Biochemist: The target is nucleoside 2-deoxyribosyltransferase from Bacteroidales: MKRILHTCMICLMVLASCSSDEDAVYMLRPHEELPEGVETDRGFTKVFLAGTIDMGNSRDWQAELFEEFKSRGGRYILFNPRQGHWDPSRPGEMDYQVRWELSHLEEADIIIMYIIGSSKSPITLLEMGLHAKGRKLHVICEEDFYRFDNVQITCDYYGVPFYTSMEEFINTEKL

The starting design is a 69-residue minibinder: GKEEQKARLYALAQDYWDQMMAVMQQIAETVDNNPPSSPAAEARIIALEAEFAQLYAQFLEAVRRVEQL

Folding the sequences together gives this model.
């Protein structure tokens, strides 16, 4: 009788621990590590936050999306290539950054590319061309982007989900 | 030695990156200072975009060469 009760309590604890995975949303940046015990291949959807290089100022849309994913719940790891502080004294920082981006683009299940309308950067156009066929890409391009028609036509041609604002993406897409 | 060669390649990659940022600034100025339908502005933007793509390829090659050391 005592052994039966002990076994039942252990089974209940195991069943309770397996009854649901808790929501968890992490953001991973260059030079960071996930918390101990968090593994990218354990039920997480991995999302790469690709975006505009803006020469003068850049909305932190990655932080905005992070808060949105946290509010929705689910299990996500957001790969955020945005660095707040460069260390220009570190040899190979540029090489590290490029390799970090390429490896995490490959690992990601989803790529969200945000093209801010004030941007004049062609690098996002080059990156869109590299990933359009991969069936991971979602594009948000603001209508005042100087190459908006090129982005829209390319997304239509390759069947890439296309949005004209962060608000439209958030309200429409159910990732 | 190899470390001195790495330092030169890192500097080269940084120089290409700086040139890319300068070209991006010229694109921004051309877009902002001209009517959207200006044929001369469009021709200049296309030339700048081609220059940017070439610099990007050179940047990536410099990054790749570091790996080979």
């Amino acid at each position: 009788m005592k052994r039966i009760l002990h076994t039942c309590m252990i089974c209940l604890m195991v069943l309770a621990s397996c009854s649901s995975d808790e929501d968890a949303v992490y953001m991973l940046r260059p030079h960071e590590e996930l918390p101990e015990g968090v593994e990218t291949d354990r039920g997480f959807t991995k999302v790469f936050l690709a975006g505009t290089i803006d020469m003068g100022n850049s909305r932190d849309w990655q932080a905005e999306l992070f808060e949105e994913f946290k509010s929705r719940g689910g299990r996500y790891i957001l790969f955020n290539p945005r660095q707040g502080h460069w260390d220009p004294s570190r040899p190979g920082e540029m090489d590290y950054q490029v390799r970090w981006e390429l490896s995490h683009l490959e690992e990601a299940d989803i790529i969200i590319m945000y093209i801010i309308g004030s941007s004049k950067s062609p690098i996002t156009l080059l990156e869109m061309g590299l990933h359009a066929k991969g069936r991971k890409l979602h594009v948000i391009c603001e209508e005042d982007f100087y190459r908006f028609d090129n982005v829209q036509i390319t997304c239509d041609y390759y069947g890439v989900p296309f949005y004209t604002s962060m608000e439209e993406f958030i309200n429409t897409e159910k990732l | 030695g190899k470390e001195e060669q790495k330092a030169r390649l890192y500097a080269l990659a940084q120089d290409y990156w700086d040139q890319m940022m300068a070209v991006m600034q010229q694109i921004a100025e051309t877009v902002d200072n001209n009517p959207p339908s200006s044929p001369a502005a469009e021709a200049r933007i296309i030339a700048l975009e081609a220059e940017f793509a070439q610099l990007y390829a050179q940047f990536l090659e410099a990054v790749r060469r570091v790996e080979q050391l």

How does it sit?

Structural biologist: Every structure and outcome here is a model's prediction, not an experimental result. The binder lays two helices against the target. In the middle, its Trp17, Phe52, Tyr56 and Phe59 cover a hydrophobic surface that includes target Met94, Val98, Pro122, Ile123 and Leu126. Around them lie salt bridges, from binder Asp32 to target Lys120, from Glu42 and Glu49 to target Arg147, and from Glu67 to target Arg99. This design is our first parent, meaning the best so far, on which each round is built.

Biochemist: We begin with phenylalanine 52 to methionine, in helix 2, where the ring rests on target Pro122, Ile123 and Leu126. Is binding preserved, improved, or reduced?

Structural biologist: Preserved, by prediction, so the parent stays. Methionine loses Leu126, while binder Met20 picks up target Ile123 and binder Glu49 picks up Pro122. A flexible hydrophobic chain seems an adequate substitute for the ring.

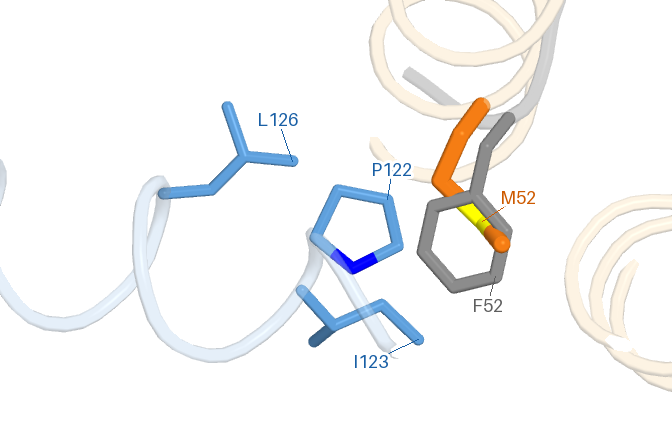
Phenylalanine 52 to methionine, with the old side chain gray, the new one orange, and target Pro122, Ile123 and Leu126 blue. In every panel, a dashed line is a polar contact in that particular model; some don't hold up in repeat predictions, and the text doesn't count them.

Biochemist: In the parent, Met20 of helix 1 makes no lasting target contact. Does methionine 20 to tryptophan damage the interface?

Structural biologist: Yes, predicted binding suffers badly, and the binder can't be placed reliably. Perhaps the rigid indole finds no room where methionine could bend away.

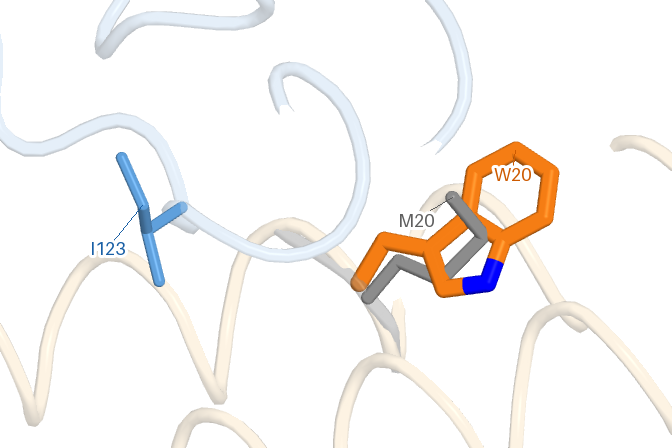
Methionine 20 to tryptophan, with target Ile123.

Biochemist: Binder Glu49 lies against target Tyr146, hydrogen-bonds to it and pairs with Arg147, while binder Arg64 only grazes target Arg99. How does binding shift, if at all, with glutamate 49 to glutamine plus arginine 64 to methionine?

Structural biologist: It shifts sharply downward in the prediction, leaving no convincing complex. I suspect the loss of the charge facing Arg147, though this round can't separate the edits.

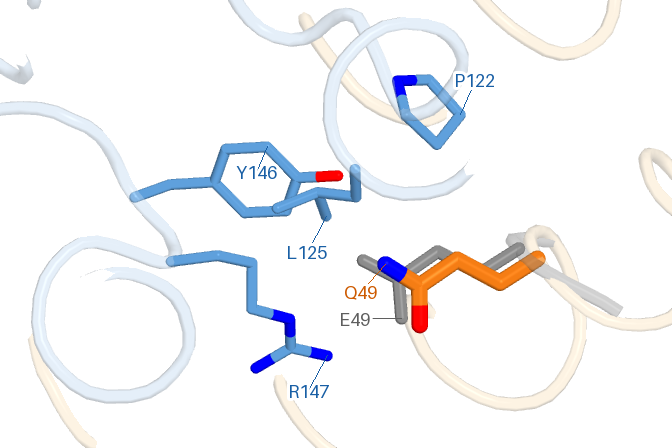
Glutamate 49 to glutamine, overlaid on the parent's pose, with target Pro122, Leu125, Tyr146 and Arg147.

Biochemist: Tyr56 in helix 2 leans on target Ile123 and Leu126. If we introduce tyrosine 56 to alanine, should we expect improvement?

Structural biologist: No, expect a decline, with the binder's placement now uncertain. A methyl group probably leaves bare the hydrophobic surface that the ring covers.

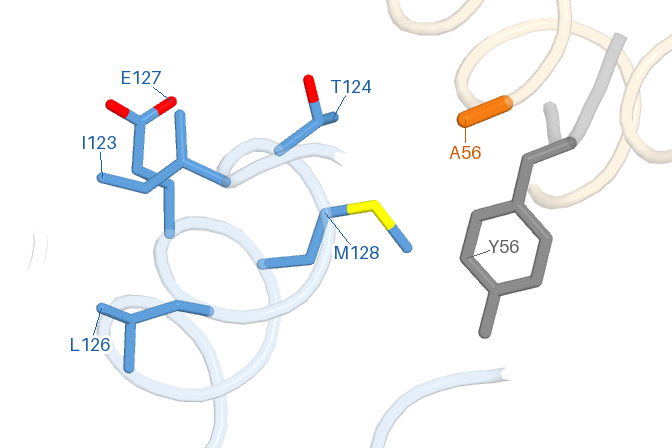
Tyrosine 56 to alanine, with target Ile123, Leu126 and their neighbours.

Biochemist: Now take arginine 64 to alanine alone, at that glancing contact with target Arg99. Is binding preserved, improved, or reduced?

Structural biologist: It's predicted to be preserved, and we keep the parent. Alanine also just brushes Arg99, so the arginine seems dispensable. That adds to my suspicion of Gln49 in the earlier pair, although position 64 is methionine there.

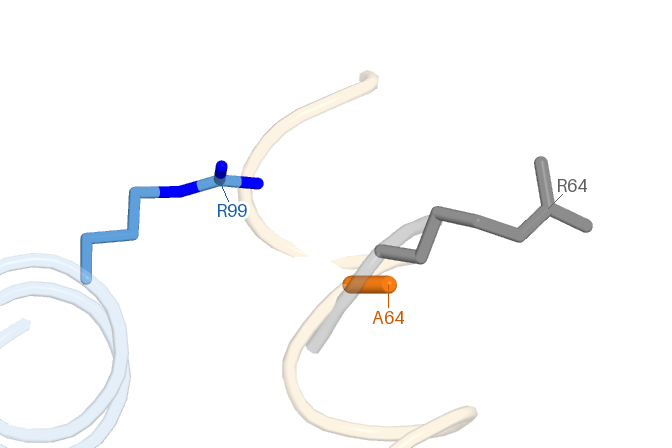
Arginine 64 to alanine, with target Arg99.

Biochemist: Met24 in helix 1 touches target Met55 and Ser121. Can you tell me whether methionine 24 to glutamate damages the interface?

Structural biologist: No damage is predicted; it likely benefits binding, and this becomes the parent. Glu24 gives up Met55 but stays against Ser121 and now hydrogen-bonds to it. That loop serine may be better served by a carboxylate, a far stronger acceptor than methionine's sulfur.

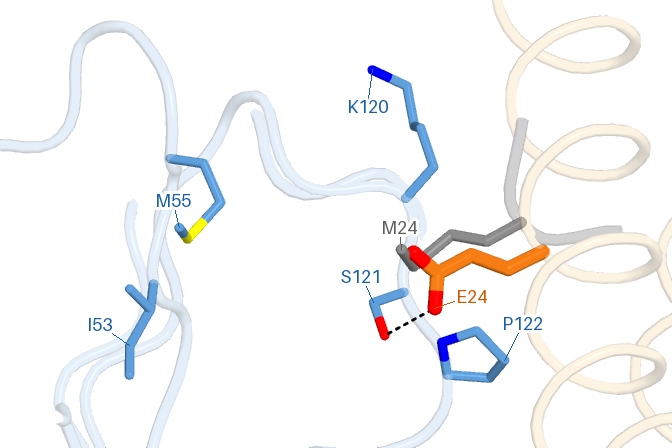
Methionine 24 to glutamate, with target Met55, Lys120, Ser121 and nearby residues.

Biochemist: Val63 in helix 2 meets target Val98 and Arg99, with a backbone hydrogen bond to the latter. Does binding shift with valine 63 to isoleucine?

Structural biologist: Modelled binding doesn't shift, so valine stays. Isoleucine keeps Arg99 and the hydrogen bond, and trades Val98 for target Asp95, apparently an even exchange.

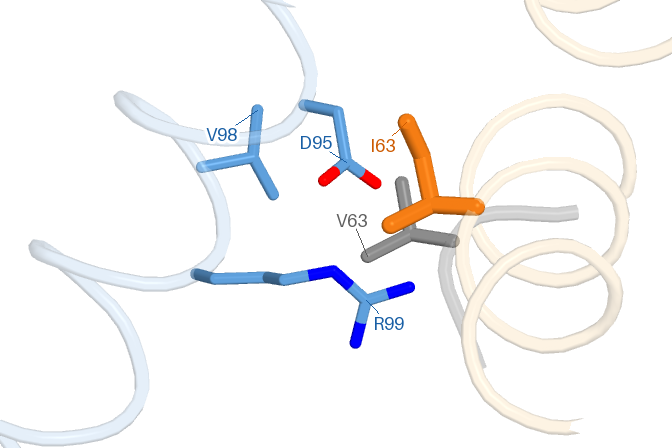
Valine 63 to isoleucine, with target Asp95, Val98 and Arg99.

Biochemist: Binder Asp32 pairs with target Lys120, and binder Val66 sits against target Asp95 and Arg99. Should aspartate 32 to serine with valine 66 to threonine improve things?

Structural biologist: No, expect no meaningful change, and neither edit is kept. Ser32 loses the salt bridge, and Thr66 retains only Asp95. The bridge may be worth little, as is common where water competes for the charges.

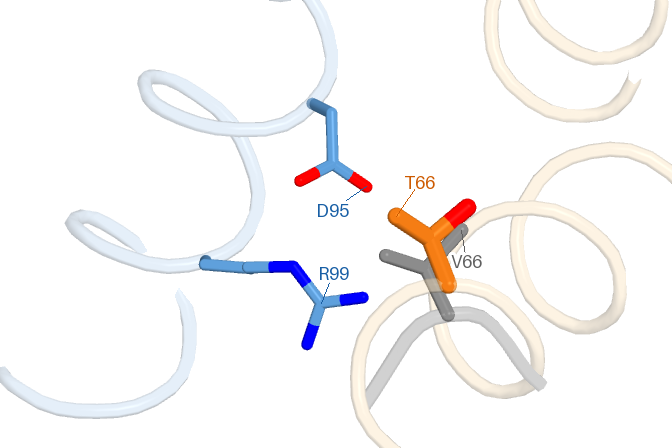
Valine 66 to threonine, with target Asp95 and Arg99.

Biochemist: At that same spot beside target Asp95 and Arg99, is binding preserved, improved, or reduced following valine 66 to isoleucine?

Structural biologist: Preserved, in the model, and the parent stands. Isoleucine touches the same residues, so its extra carbon appears to add nothing useful.

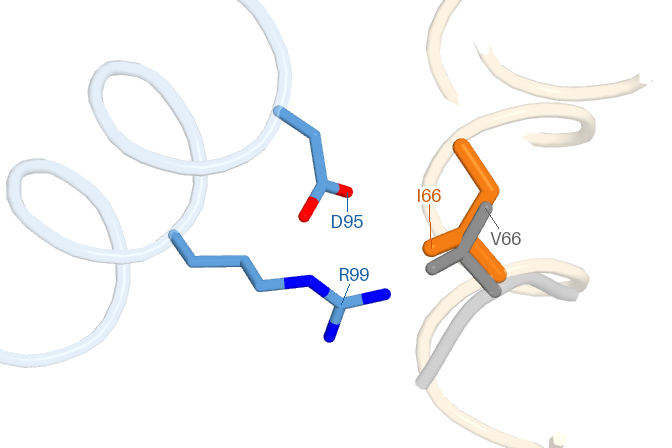
Valine 66 to isoleucine, with target Asp95 and Arg99.

Biochemist: This round combines arginine 64 to glutamate, at the fringe of target Arg99, with valine 66 to aspartate, against Asp95 and Arg99. Does that damage the interface?

Structural biologist: Yes, binding is expected to suffer severely, and no dependable arrangement emerges. Acids might seem suited to Arg99, but Asp66 would also face the negative Asp95. Repulsion there would fit the tolerance of uncharged threonine and isoleucine, though Glu64 may share the blame.

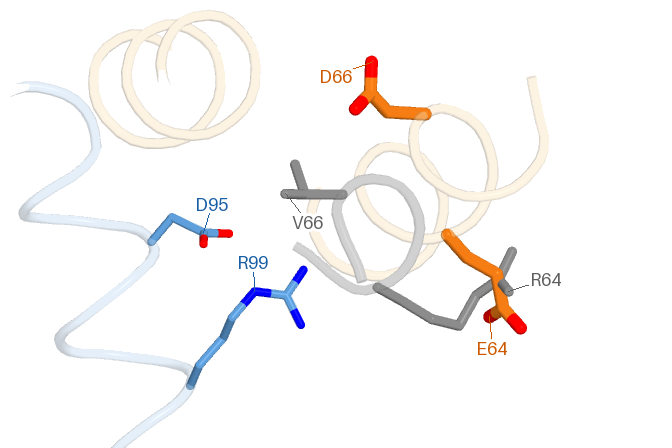
Arginine 64 to glutamate and valine 66 to aspartate, overlaid on the parent's pose, with target Asp95 and Arg99.

Biochemist: Back to the binder's ring on target Pro122, Ile123 and Leu126. How does binding shift, if at all, with phenylalanine 52 to aspartate?

Structural biologist: Steeply downward, says the prediction, with no clear docking. Methionine keeps this site hydrophobic, whereas a short carboxylate would probably have to shed water with no polar partner in return.

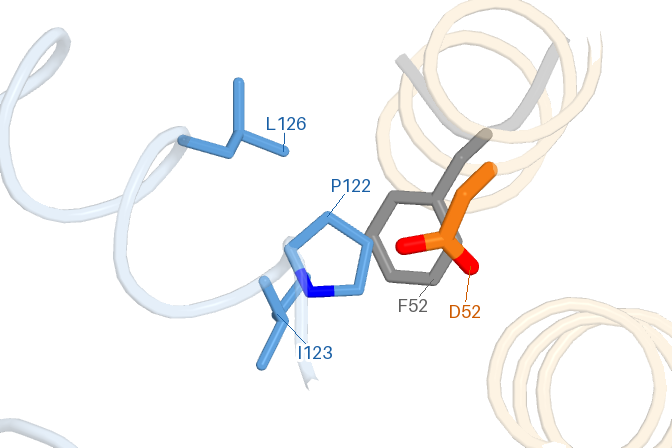
Phenylalanine 52 to aspartate, with target Pro122, Ile123 and Leu126.

Biochemist: Ala28 in helix 1 lies against target Lys120. If we introduce alanine 28 to glutamine, should the binder improve?

Structural biologist: No, a decline is expected. Glutamine still touches Lys120, so the contacts don't explain it. The spot may simply suit a small residue.

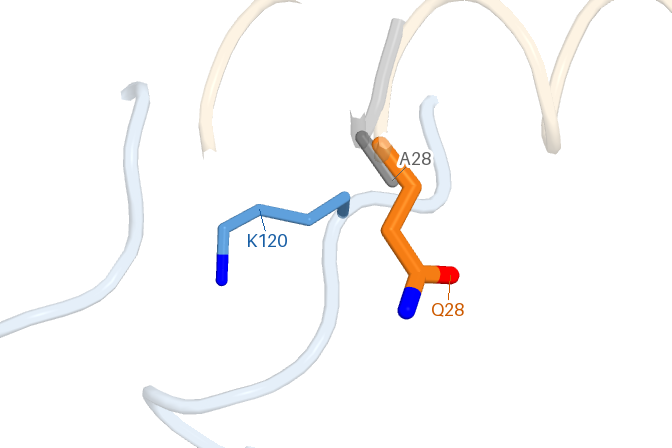
Alanine 28 to glutamine, with target Lys120.

Biochemist: Binder Glu24 hydrogen-bonds to target Ser121, and binder Glu42 pairs with target Arg147. After glutamate 24 to alanine and glutamate 42 to arginine, is binding preserved, improved, or reduced?

Structural biologist: Predicted binding is reduced. Neither new residue stays in touch with the target. Either lost interaction could matter, as could placing a positive charge near Arg147.

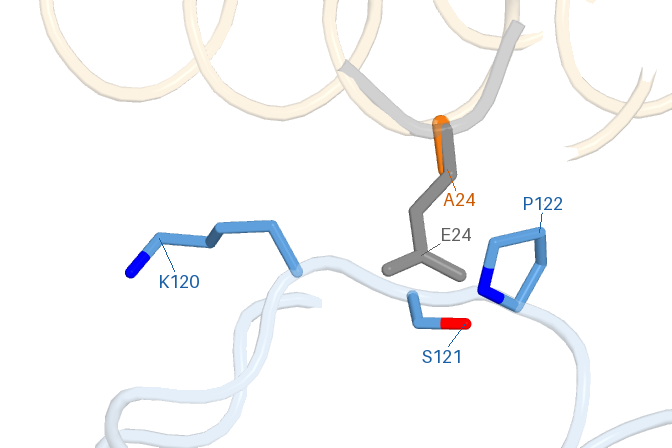
Glutamate 24 to alanine, with target Lys120, Ser121 and Pro122.

Biochemist: Ala13 in helix 1 has no consistent partner on the target. Would alanine 13 to valine harm the interface?

Structural biologist: No, it's predicted to benefit binding, and Val13 joins Glu24 in the parent. Valine reaches target Met94, plausibly extending the hydrophobic contact that binder Trp17 makes a helical turn away.

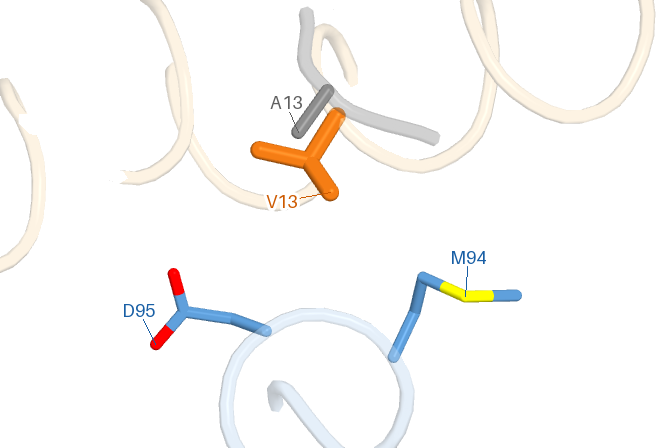
Alanine 13 to valine, with target Met94 and Asp95.

Biochemist: Glu67, near the end of helix 2, lies along target Arg99 and forms a salt bridge with it. Does binding shift with glutamate 67 to leucine?

Structural biologist: Computed binding shifts far downward, and the binder has no well-defined position. Leucine could lie along the arginine but can't match its charge, so this bridge seems to matter much more than the one from binder Asp32.

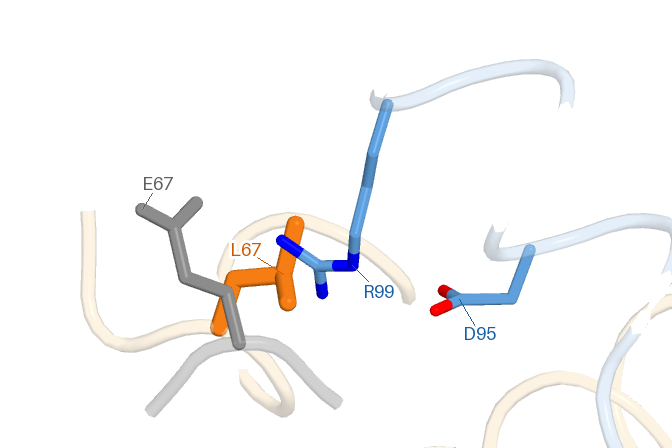
Glutamate 67 to leucine, overlaid on the parent's pose, with target Asp95 and Arg99.

Biochemist: The parent's Glu49 still hydrogen-bonds to target Tyr146 and pairs with Arg147. Should we expect improvement from glutamate 49 to aspartate?

Structural biologist: No, expect a large decline, without a trustworthy model of the complex. The charge is the same but the chain is a carbon shorter, which suggests that reach matters. The glutamine round hints that charge does too.

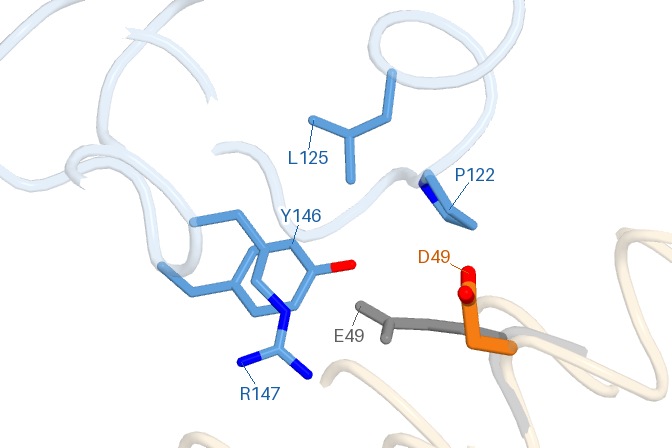
Glutamate 49 to aspartate, overlaid on the parent's pose, with target Pro122, Leu125, Tyr146 and Arg147.

Biochemist: In helix 2, Ile45 skims target Tyr146 and Arg147, while Phe59 covers target Met94 and Val98. Is binding preserved, improved, or reduced with isoleucine 45 to leucine plus phenylalanine 59 to methionine?

Structural biologist: Improved, by prediction, and both edits enter the parent. Leu45 skims only Arg147, Met59 keeps only Val98, and binder Val13 gains target Asp95. Those contacts offer no clear explanation. Leucine favors helices and methionine may let its neighbours settle, but neither edit can be credited alone.

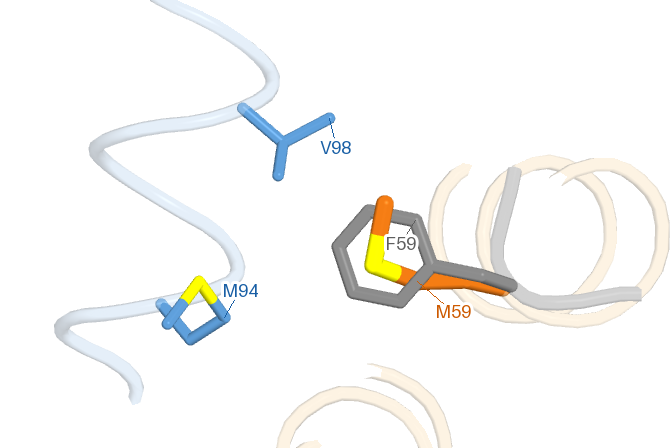
Phenylalanine 59 to methionine, with target Met94 and Val98.

Biochemist: Binder Leu60 lightly touches target Val98 and Leu102. Does leucine 60 to tryptophan damage the interface?

Structural biologist: Yes, predicted binding suffers, so leucine stays. Tryptophan rests more fully on Leu102 but leaves Val98. Its bulk may disturb the fit nearby, though the contacts don't establish that.

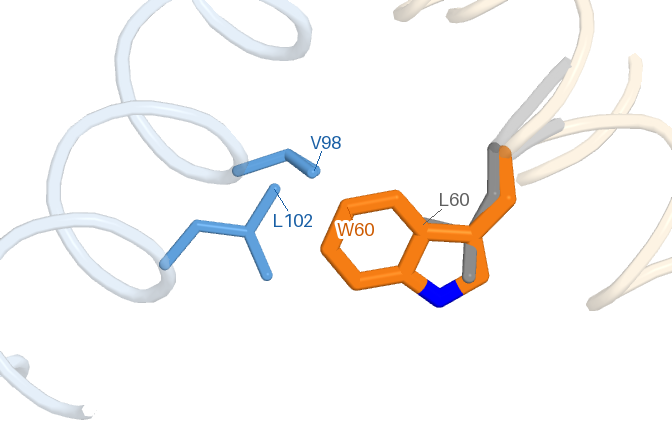
Leucine 60 to tryptophan, with target Val98 and Leu102.

Biochemist: Which design comes out best overall?

Structural biologist: The one carrying methionine 24 to glutamate, alanine 13 to valine, isoleucine 45 to leucine and phenylalanine 59 to methionine. It ranks far above the start, and its interface is predicted with confidence. Its sequence is: GKEEQKARLYALVQDYWDQMMAVEQQIAETVDNNPPSSPAAEARLIALEAEFAQLYAQMLEAVRRVEQL

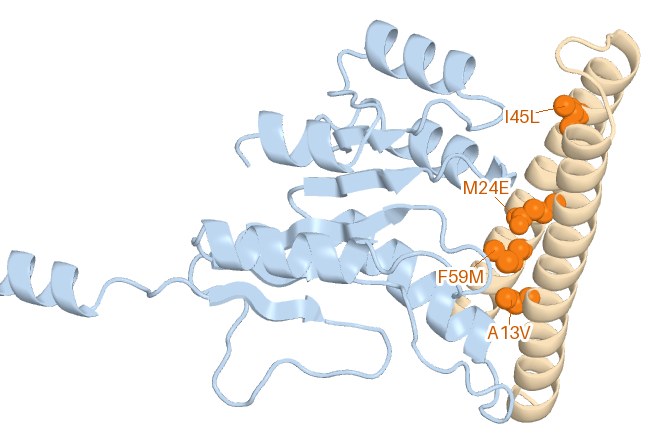
The final complex, with the target pale blue, the binder pale orange, and side chains that differ from the start as orange spheres.

Biochemist: So what does this target want from a binder?

Structural biologist: The predictions favor a hydrophobic centre with well-placed glutamates around it. Over target Pro122, Ile123 and Leu126, they favor phenylalanine or methionine at binder position 52, and tyrosine over alanine at 56. Over target Met94 and Val98, they favor Val13, and Met59 when accompanied by Leu45. Binder Tyr10, Trp17, Ile27 and Val31 also line the interface, but no round tests them.

Among the polar contacts, the strongest cases are binder Glu49 reaching target Tyr146 and Arg147, and Glu67 pairing with target Arg99, followed by Glu24 at target Ser121. Binder positions 32, 63, 64 and 66 allow some variation.

The predictions argue against tryptophan at 20 or 60, glutamine at 28, aspartate at 49 or 52, and leucine at 67. They also disfavor acids placed together at 64 and 66, near target Asp95, and losing Glu24 while reversing the charge at 42. An acid appears to help where it can reach a suitable partner, and to hurt where it faces a hydrophobic surface or another acid.